# Antibody variants against a plant dynein light chain

The target is dynein light chain from Tracheophyta, its residues written without a prefix: MLEGKALIQDTDMPKRMQLQAMSCASQALDLFDVADCKNIAAHIKKEFDRRYGPGWQCVVGSNFGCFFTHREGTFIYFCLETLYFLIFKAAAAATPA

The starting antibody Fv has heavy (H:) and light (L:) chains, each numbered sequentially: VH: QVQLVQSGAEVKKPGASVKVSCKASGYILLNVLYNWMRQAPGQGLEWMGWIKVRNGKTTYADKFQGRVTFTLDTSISTAYMELSRLRSDDTAVYYCARAHIIPNSFYLRKWGQGTLVTVSS VL: DVVMTQSPLSLPVTLGQPASISCRSSQSLYDEELGDVLHWYLQKPGQSPQLLIYLAAGRLWGVPDRFSGSGSGTDFTLKISRVEAEDVGVYYCMQELEFRVTFGQGTKLEIK

Predicted starting complex, target first:
């Protein structure tokens, strides 16, 4: 049972949204080959934009570093199959002074 | 898009066996289950069990234990269900469905088109 | 086995009107990690079943927002805010507690 489980690395999303992120990622794997990381990420971003409003970002890959600022309650980083998924909504840009 | 394509309709006599195939297009995924269901004419859905792709582990519904066998051929992305000692009340449409394993849960998103198995004397 | 009981079993609805389908389980479907492991499917005439709602309330991508799921424990509801002709078919609830599946009997939705 544990071997098939998505392994959440870090998140501040509500539990329901975490499940939706993992479900959306698994749906993308029904649509695209695991090597097609760009289309997988695009699918996830578009689904989140449609459901939760615009501004979502998604990174998919097997090995990457990242550093970013995200809105509270919008971040998840998890592993499914051999891929890592990063989903977040970027913090609003500050108005220049 | 992944599609699950099942083998064609079959007509069998009581006492025979039937083997239904379910071929998935696309890349082979390991964190998935192939579930088998059936639906007798005019009736509801009935779960028969599942097979786990990663290790071949199976679970059969009690009603079918001893008569059903699930197998995989991962080299061609195909799952099989074999039902033996057929009876007339085994006449049904048989479905495969693939589920991704989401922590302690799975739900059946992709279904095959169904395979009609008719058991008649 | 967990018994799943749907009501009504037959649901004639006027186009554009709301519809509601109830599903009751013989025991709680609550999982401490996931919440309620209850899913809803639609089988349109002549087609394979298709998933609509997962984990009681999660709407699958591509499913119109007029579909919603609610409930917890043993009592669950699927609602359609405005029934359209394409919504005709048989609706099933499904539980998968302890990795064993049972379906409700089905609710046949028809346009009257």
């Amino acid at each position: 049972m544990l071997e098939g489980k998505a392994l959440i690395q870090d998140t501040d999303m509500p539990k329901r949204m975490q499940l939706q992120a993992m479900s959306c990622a698994s749906q993308a794997l029904d649509l695209f080959d695991v090597a097609d990381c760009k289309n997988i990420a695009a699918h996830i971003k578009k689904e989140f934009d449609r459901r939760y409003g615009p501004g979502w970002q998604c990174v998919v890959g097997s090995n990457f570093g990242c550093f970013f600022t995200h809105r509270e309650g919008t971040f998840i980083y998890f592993c499914l199959e051999t891929l890592y998924f990063l989903i977040f909504k970027a913090a609003a840009a500050a108005t220049p002074a | 898009q992944v599609q699950l394509v099942q083998s064609g309709a079959e007509v069998k006599k009581p006492g025979a066996s039937v083997k239904v195939s379910c071929k998935a297009s696309g890349y082979i995924l390991l964190n998935v289950l192939y579930n088998w269901m059936r639906q007798a004419p005019g009736q509801g859905l009935e779960w028969m069990g599942w097979i786990k792709v990663r290790n071949g582990k199976t679970t059969y519904a009690d009603k079918f234990q001893g008569r059903v066998t699930f197998t995989l051929d991962t080299s061609i992305s195909t799952a099989y269900m074999e039902l033996s000692r057929l009876r007339s009340d085994d006449t049904a449409v048989y479905y495969c469905a693939r589920a991704h394993i989401i922590p302690n849960s799975f739900y059946l998103r992709k279904w095959g088109q169904g395979t009609l198995v008719t058991v008649s004397s | 086995d967990v018994v799943m009981t749907q009501s009504p079993l037959s649901l004639p609805v006027t186009l554009g009107q709301p519809a509601s389908i109830s599903c009751r389980s013989s025991q709680s479907l609550y999982d401490e990690e996931l919440g309620d492991v209850l899913h809803w499917y639609l089988q349109k005439p002549g087609q394979s079943p298709q998933l609509l709602i997962y984990l009681a309330a999660g709407r699958l991508w591509g499913v119109p927002d007029r579909f919603s799921g609610s409930g917890s424990g043993t009592d669950f509801t699927l609602k359609i805010s405005r029934v359209e002709a394409e919504d005709v078919g048989v609706y099933y609830c499904m539980q998968e507690l302890e990795f064993r599946v049972t379906f409700g009997q089905g609710t046949k939705l028809e346009i009257k």

All structures and outcomes below are computed predictions, plausible but never checked by measurement.

## 1. H:P103L/L:L34V

Problem: Rank H:P103L/L:L34V against the starting design. Which binds more strongly?

Solution: The variant is predicted to be stronger. In CDR-H3, leucine keeps the proline's contact with M22 and exchanges K5 for hydrophobic L19. In CDR-L1, the shorter valine nearly lets go of L19. These shifts do not reveal which mutation helps. Both enter the template, the best design so far, on which each new variant is built.

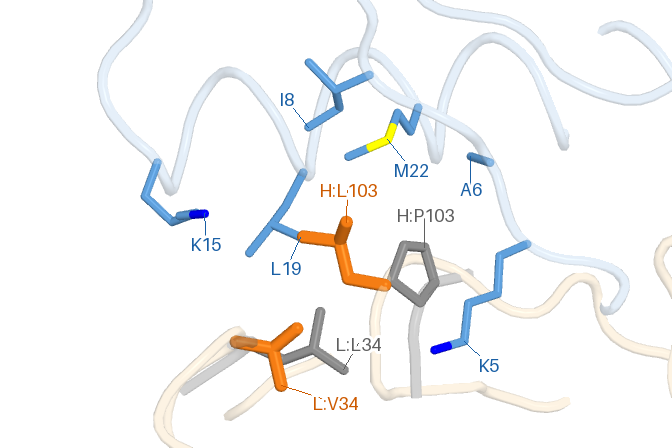
H:P103L/L:L34V near K5, L19 and M22, with old side chains gray, new ones orange and target residues blue. Each close-up shows one of several predicted models, with close polar atoms joined by dashes; a bond that most other predictions lack is treated as absent in the text.

## 2. L:V37L/L:A57S

Problem: Does L:V37L/L:A57S bind more tightly than the template?

Solution: No, just as tightly in the model. L:37, in CDR-L1, has no lasting target contact as either residue. In CDR-L2, serine loses the alanine's faint touch on R16. Neither new side chain engages the target, and the template stays.

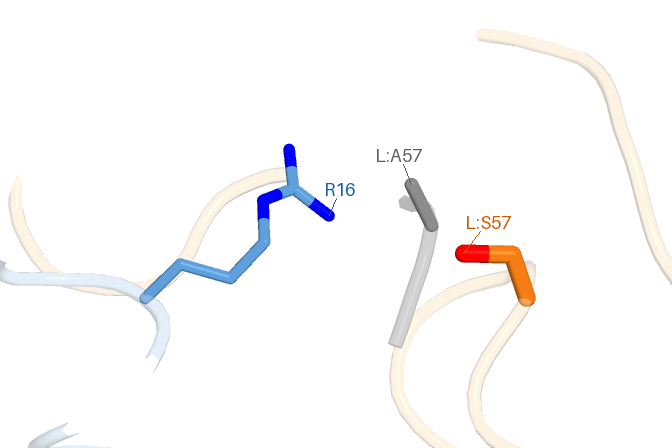
L:A57S beside target R16.

## 3. H:L29R/H:I101Q

Problem: Does H:L29R/H:I101Q compromise recognition of the target?

Solution: No, predicted recognition is unaffected. The CDR-H1 arginine still lies against E81 and adds a hydrogen bond to the backbone of target L29. The CDR-H3 glutamine keeps K5, reaches L2 and pairs backbone to backbone with A6. These extra contacts bring no evident benefit, so neither mutation is kept.

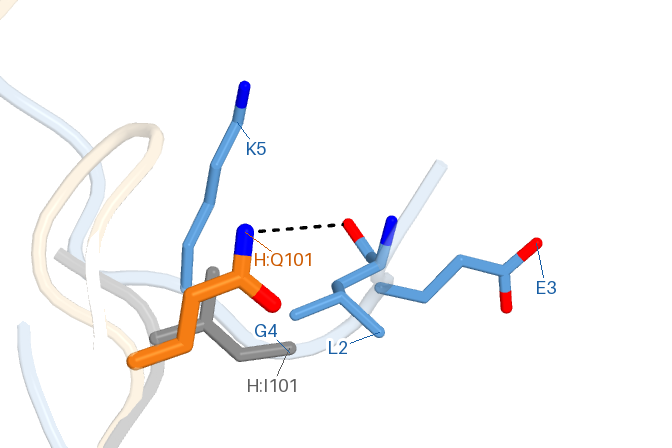
H:I101Q with target L2, E3, G4 and K5.

## 4. L:R59Y/L:W61N

Problem: Will the target be bound less tightly after L:R59Y/L:W61N?

Solution: No, equally tight binding is expected. Tyrosine removes a positive charge near R51 and both rests on and hydrogen-bonds to that residue. Asparagine gives up the tryptophan's broad footprint, including Q20, C24, Q27 and F48, for contact with H43 and a hydrogen bond to E47. A gain and a loss within CDR-L2 may cancel. The template stands.

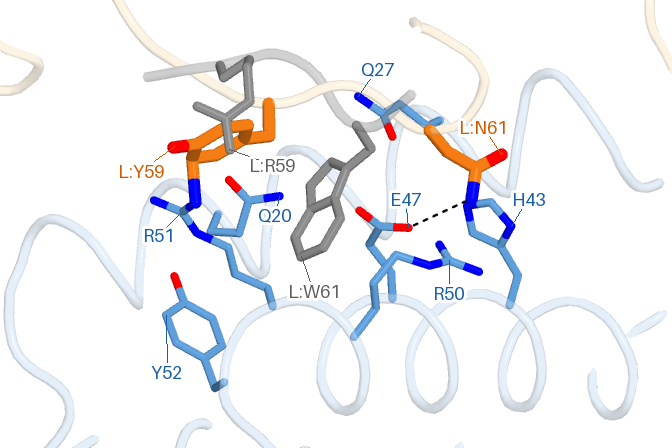
L:R59Y/L:W61N among target Q20, Q27, H43, E47 and R51.

## 5. H:L103G

Problem: What does H:L103G do to affinity?

Solution: Nothing meaningful; computed affinity holds steady. Glycine abandons the packing against L19 and M22 and only grazes K5, while L:L55 also loses L19. The leucine remains in the template, but its side chain seems dispensable despite its hydrophobic partners.

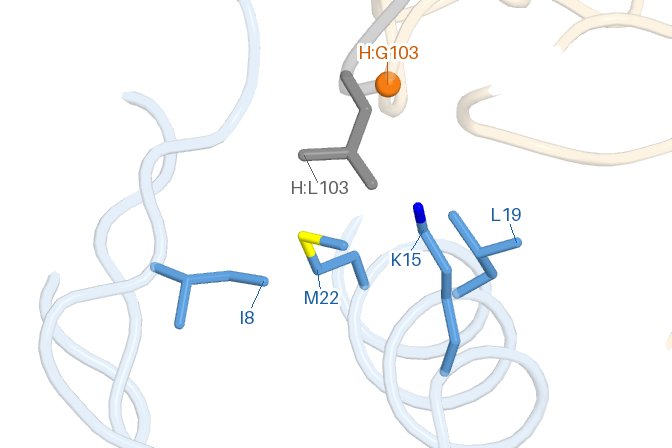
H:L103G with target I8, K15, L19 and M22.

## 6. H:L29F/H:R109K

Problem: Could H:L29F/H:R109K weaken the interaction?

Solution: Unlikely; it is predicted to stay similar. Phenylalanine keeps E81 and spreads onto target L29 and V34. In CDR-H3, lysine preserves the positive charge, the salt bridge with D30 and a hydrogen bond to S26, although it no longer reaches Q27. Neither mutation is adopted.

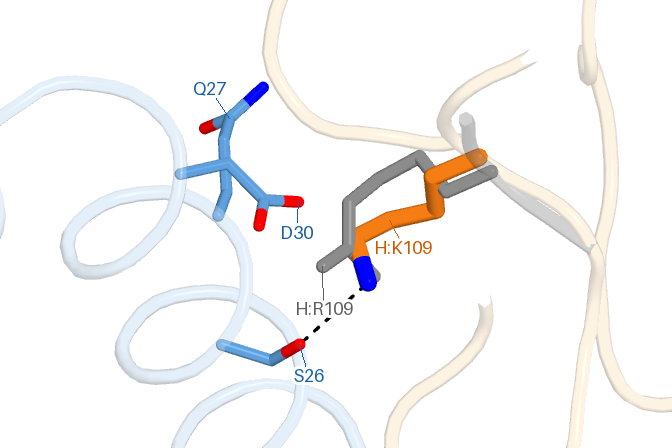
H:R109K beside target S26, Q27 and D30.

## 7. H:Y27F/H:Y107W

Problem: Which binds more strongly, H:Y27F/H:Y107W or the template?

Solution: Neither; they look equivalent in the model. Without its hydroxyl, the CDR-H1 ring still meets D33 and also touches F32. In CDR-H3, tryptophan sits against S23 as tyrosine does. One aromatic ring apparently stands in for another, and the template is unchanged.

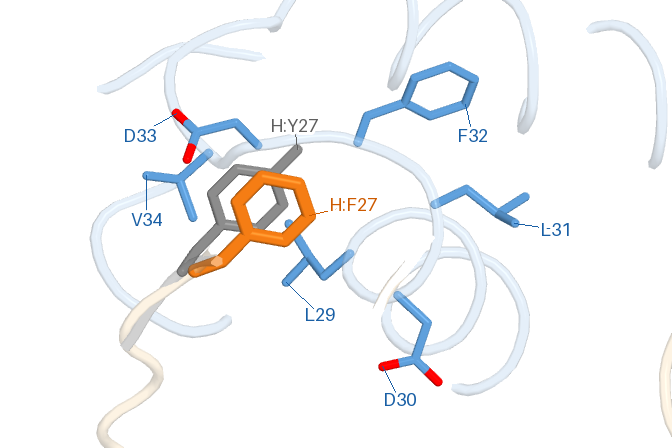
H:Y27F with the target stretch from L29 to V34.

## 8. L:A57L

Problem: Does L:A57L bind more tightly than the template?

Solution: No, predicted binding is the same. Leucine, like alanine, only brushes R16. Hydrophobic bulk seems to find little to hold at this CDR-L2 position, so it is not taken up.

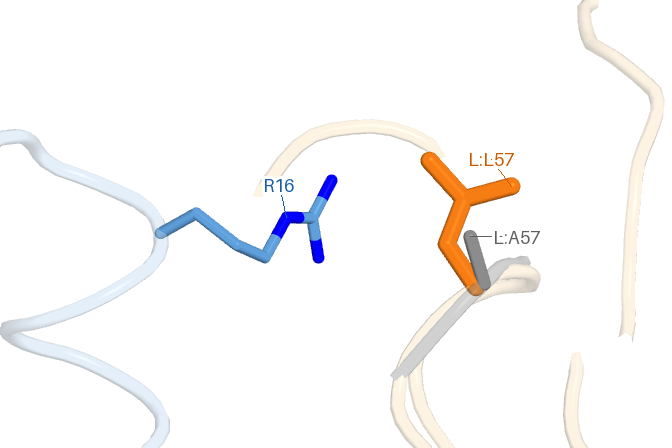
L:A57L next to target R16.

## 9. L:G58L

Problem: Does L:G58L compromise recognition?

Solution: No, predicted recognition improves. Glycine in CDR-L2 hardly reaches R16, whereas leucine settles against R16, L19 and Q20 on a target helix. It probably covers nonpolar surface offered by L19 and by the carbon stems of the two polar residues. This single mutation earns the credit and joins the template.

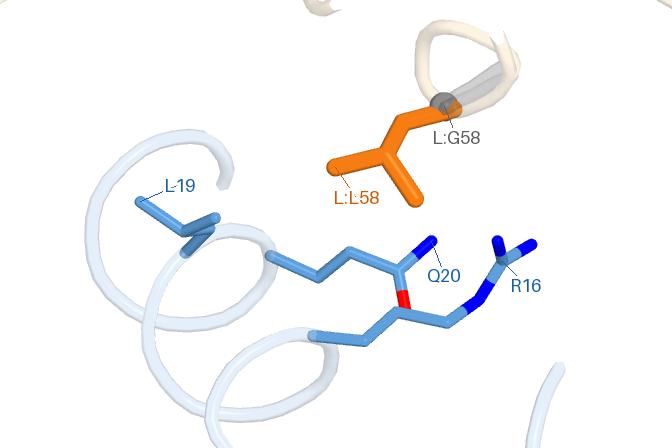
L:G58L with target R16, L19 and Q20.

## 10. H:N31S/L:Y54N

Problem: Will the target be held less tightly after H:N31S/L:Y54N?

Solution: No, equally tightly, by prediction. Serine in CDR-H1 loses packing against E81 but retains G4 and the hydrogen bond from its own backbone to E81. In the light-chain framework, asparagine drops the tyrosine's contact with S23 at no apparent net cost. The template stays.

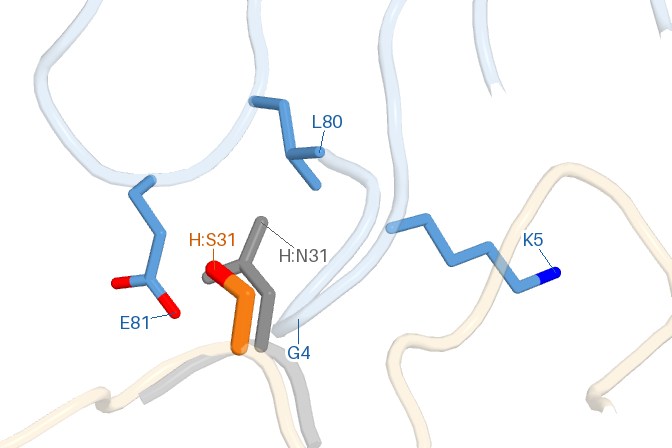
H:N31S near target G4, K5, L80 and E81.

## 11. H:R54T/H:I102P

Problem: What does H:R54T/H:I102P do to affinity?

Solution: Modelled affinity holds steady. The CDR-H2 arginine only skims G4, so threonine has little to lose. Proline in CDR-H3 maintains the nonpolar contact with M22 and takes over a backbone hydrogen bond with A6 from H:I101. This looks like an even exchange, and it is not carried forward.

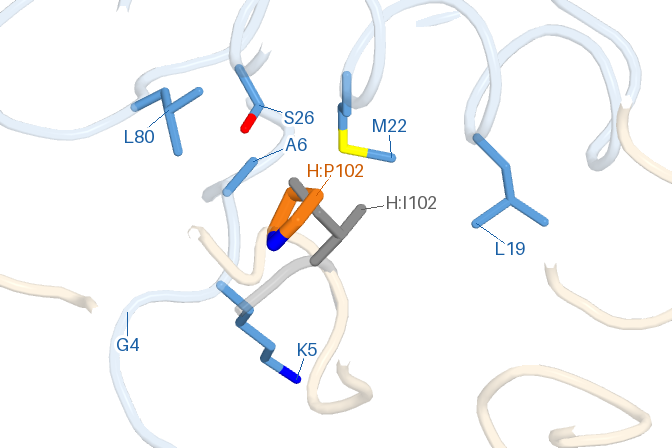
H:I102P among target A6, L19, M22 and S26.

## 12. H:N31L/H:R54Y

Problem: Could H:N31L/H:R54Y weaken the interaction?

Solution: Unlikely; similar strength is expected. Leucine adds contact with L80, and tyrosine leans on G4. The hydrogen bond from H:31 to E81 survives with asparagine, serine or leucine, presumably because it uses the binder's backbone. The template is retained.

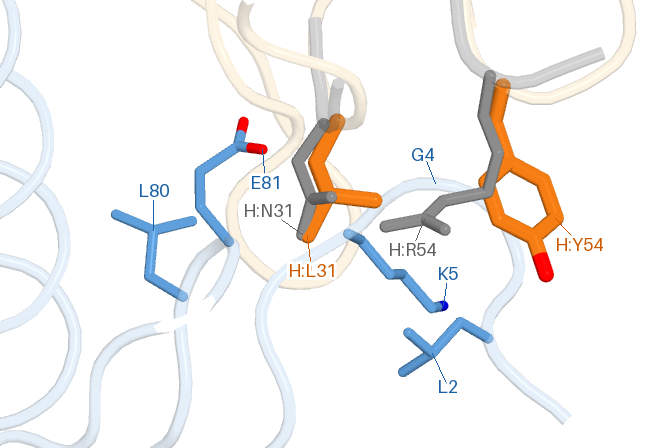
H:N31L/H:R54Y with target G4, L80 and E81.

## 13. H:R109A/L:A57D

Problem: Rank H:R109A/L:A57D against the template. Which binds more strongly?

Solution: The variant, according to the prediction. Alanine surrenders the arginine's salt bridge with D30 and its hydrogen bonds to S26, though H:H100 now bonds to D30. Aspartate forms a salt bridge with R16. Since serine and leucine at L:57 bring no gain, charge pairing is a plausible cause, but neither mutation is tested alone. Both pass into the template.

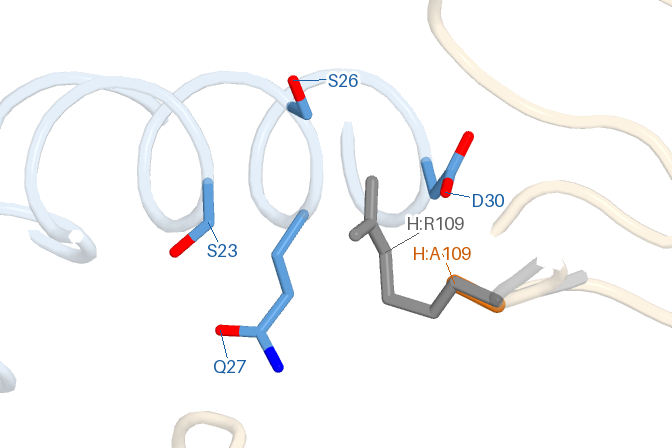
H:R109A beside target S23, S26, Q27 and D30.

## 14. H:K52Y/L:Y54Q

Problem: Does H:K52Y/L:Y54Q bind more tightly than the template?

Solution: No, just as tightly in the model. Tyrosine in CDR-H2 reproduces the lysine's hydrogen bond to the E3 backbone and adds packing against L2 and E3. Glutamine preserves the hydrogen bond to S23 but loses the ring's packing there. Each replacement can do the old polar job, which may explain the tie. Neither is kept.

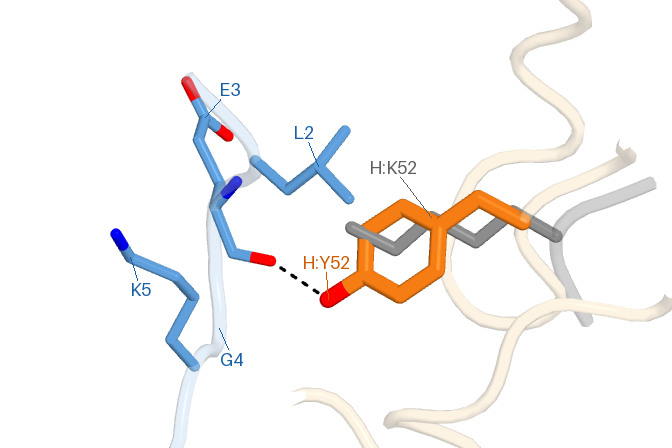
H:K52Y near target L2, E3, G4 and K5.

## 15. L:V34L/L:L60Y

Problem: Does L:V34L/L:L60Y compromise recognition?

Solution: No, recognition is predicted to improve. L:34 returns to its starting leucine, keeping its backbone hydrogen bond to R16 but losing L19. Tyrosine in CDR-L2 retains the backbone bond to R51 and newly rests against Q27, while H:L33 and H:W50 gain contact with target L2. The added packing may help, though the mutations cannot be judged separately. Both are carried forward.

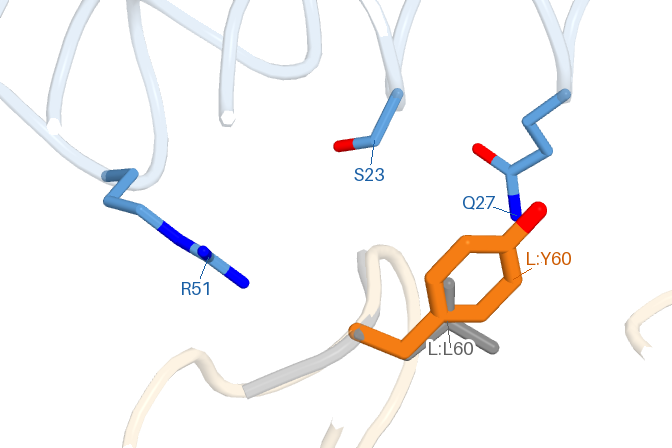
L:L60Y with target S23, Q27 and R51.

## 16. H:L29K/L:L58K

Problem: Will the target be bound less tightly after H:L29K/L:L58K?

Solution: Yes, far less tightly, the model predicts. H:K29 keeps E81 and bonds to the backbone of target L29, much like the arginine tolerated in variant 3. L:K58 trades Q20 for L19 and puts a positive charge close to R16. Repulsion where leucine had fitted is the likelier cause, although the pair does not isolate it. The template keeps both leucines.

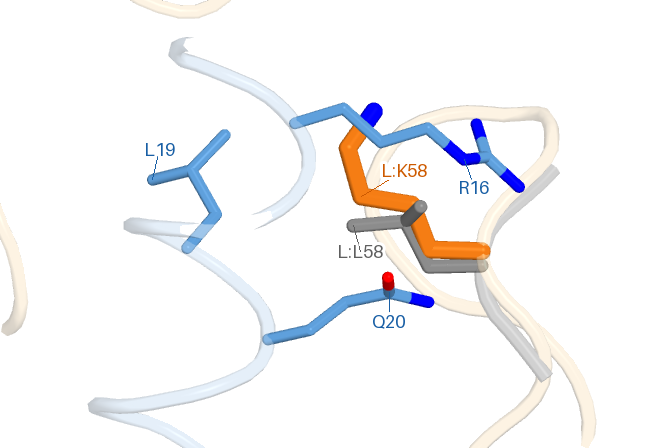
L:L58K with target R16, L19 and Q20.

## 17. H:L30N/H:N104D

Problem: What does H:L30N/H:N104D do to affinity?

Solution: No meaningful change is computed. H:30, in CDR-H1, bonds to E81 through its backbone with either side chain. In CDR-H3, aspartate has nearly the shape of asparagine and maintains the hydrogen bonds to the backbone of L2 and E3. The template stands.

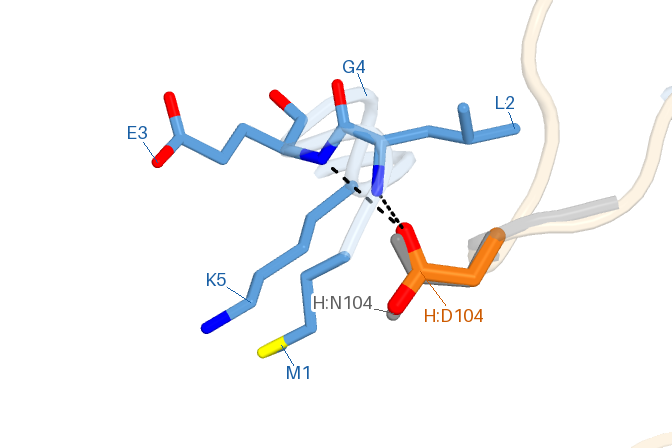
H:N104D with the target stretch from M1 to K5.

## 18. H:I102L

Problem: Could H:I102L weaken the interaction?

Solution: Unlikely; predicted strength stays similar. Leucine keeps M22 and reaches L19, which L:L55 releases. Isoleucine, proline and leucine all meet M22, suggesting that this spot accepts several nonpolar shapes. The isoleucine stays.

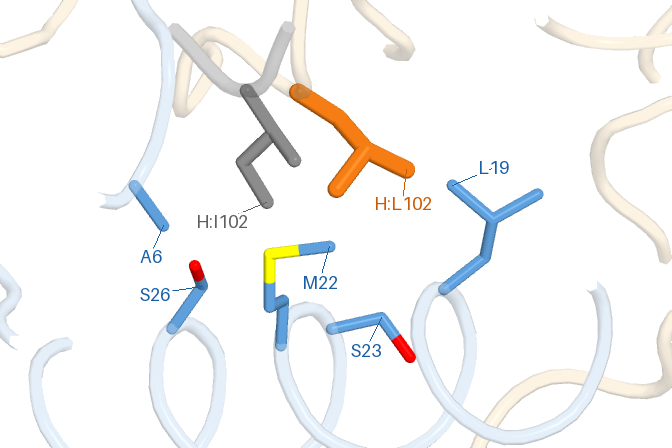
H:I102L among target A6, L19, M22, S23 and S26.

## What the target wants from a binder

The best design is variant 15, predicted to bind far better than the start, from which it differs by H:P103L/H:R109A/L:A57D/L:G58L/L:L60Y.

Its sequence is: VH: QVQLVQSGAEVKKPGASVKVSCKASGYILLNVLYNWMRQAPGQGLEWMGWIKVRNGKTTYADKFQGRVTFTLDTSISTAYMELSRLRSDDTAVYYCARAHIILNSFYLAKWGQGTLVTVSS VL: DVVMTQSPLSLPVTLGQPASISCRSSQSLYDEELGDVLHWYLQKPGQSPQLLIYLADLRYWGVPDRFSGSGSGTDFTLKISRVEAEDVGVYYCMQELEFRVTFGQGTKLEIK

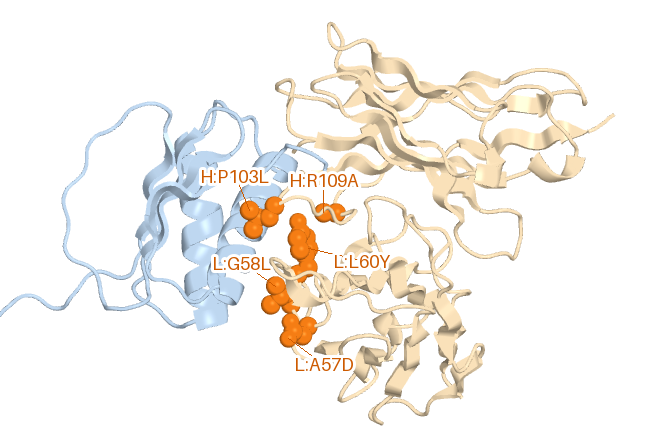
The final complex, with the target pale blue, the binder pale orange and side chains that differ from the start as orange spheres.

The predictions favor a CDR-L2 fitted to the target's helical surface from R16 to Q27. The clearest preference is for leucine over glycine at L:58, against R16 and Q20. An acidic L:57 facing R16 and an aromatic L:60 against Q27 also appear favorable, though each arrives with a second mutation. L:W61 spreads across Q20, Q27, E47 and F48, but its necessity is unproven.

In the modelled heavy chain, H:R98 and H:H100 supply polar partners for D30, a nonpolar H:102 covers M22, and the backbone of H:30 and H:31 bonds to E81. Side chains at H:29, H:31 and H:103 appear permissive, and H:109 need not be positive.

Above all, the predictions argue against a positive charge at L:58, beside R16. They also give little reason to add bulk at L:57 or around CDR-H1 and CDR-H2, where extra contacts repeatedly leave expected affinity unchanged.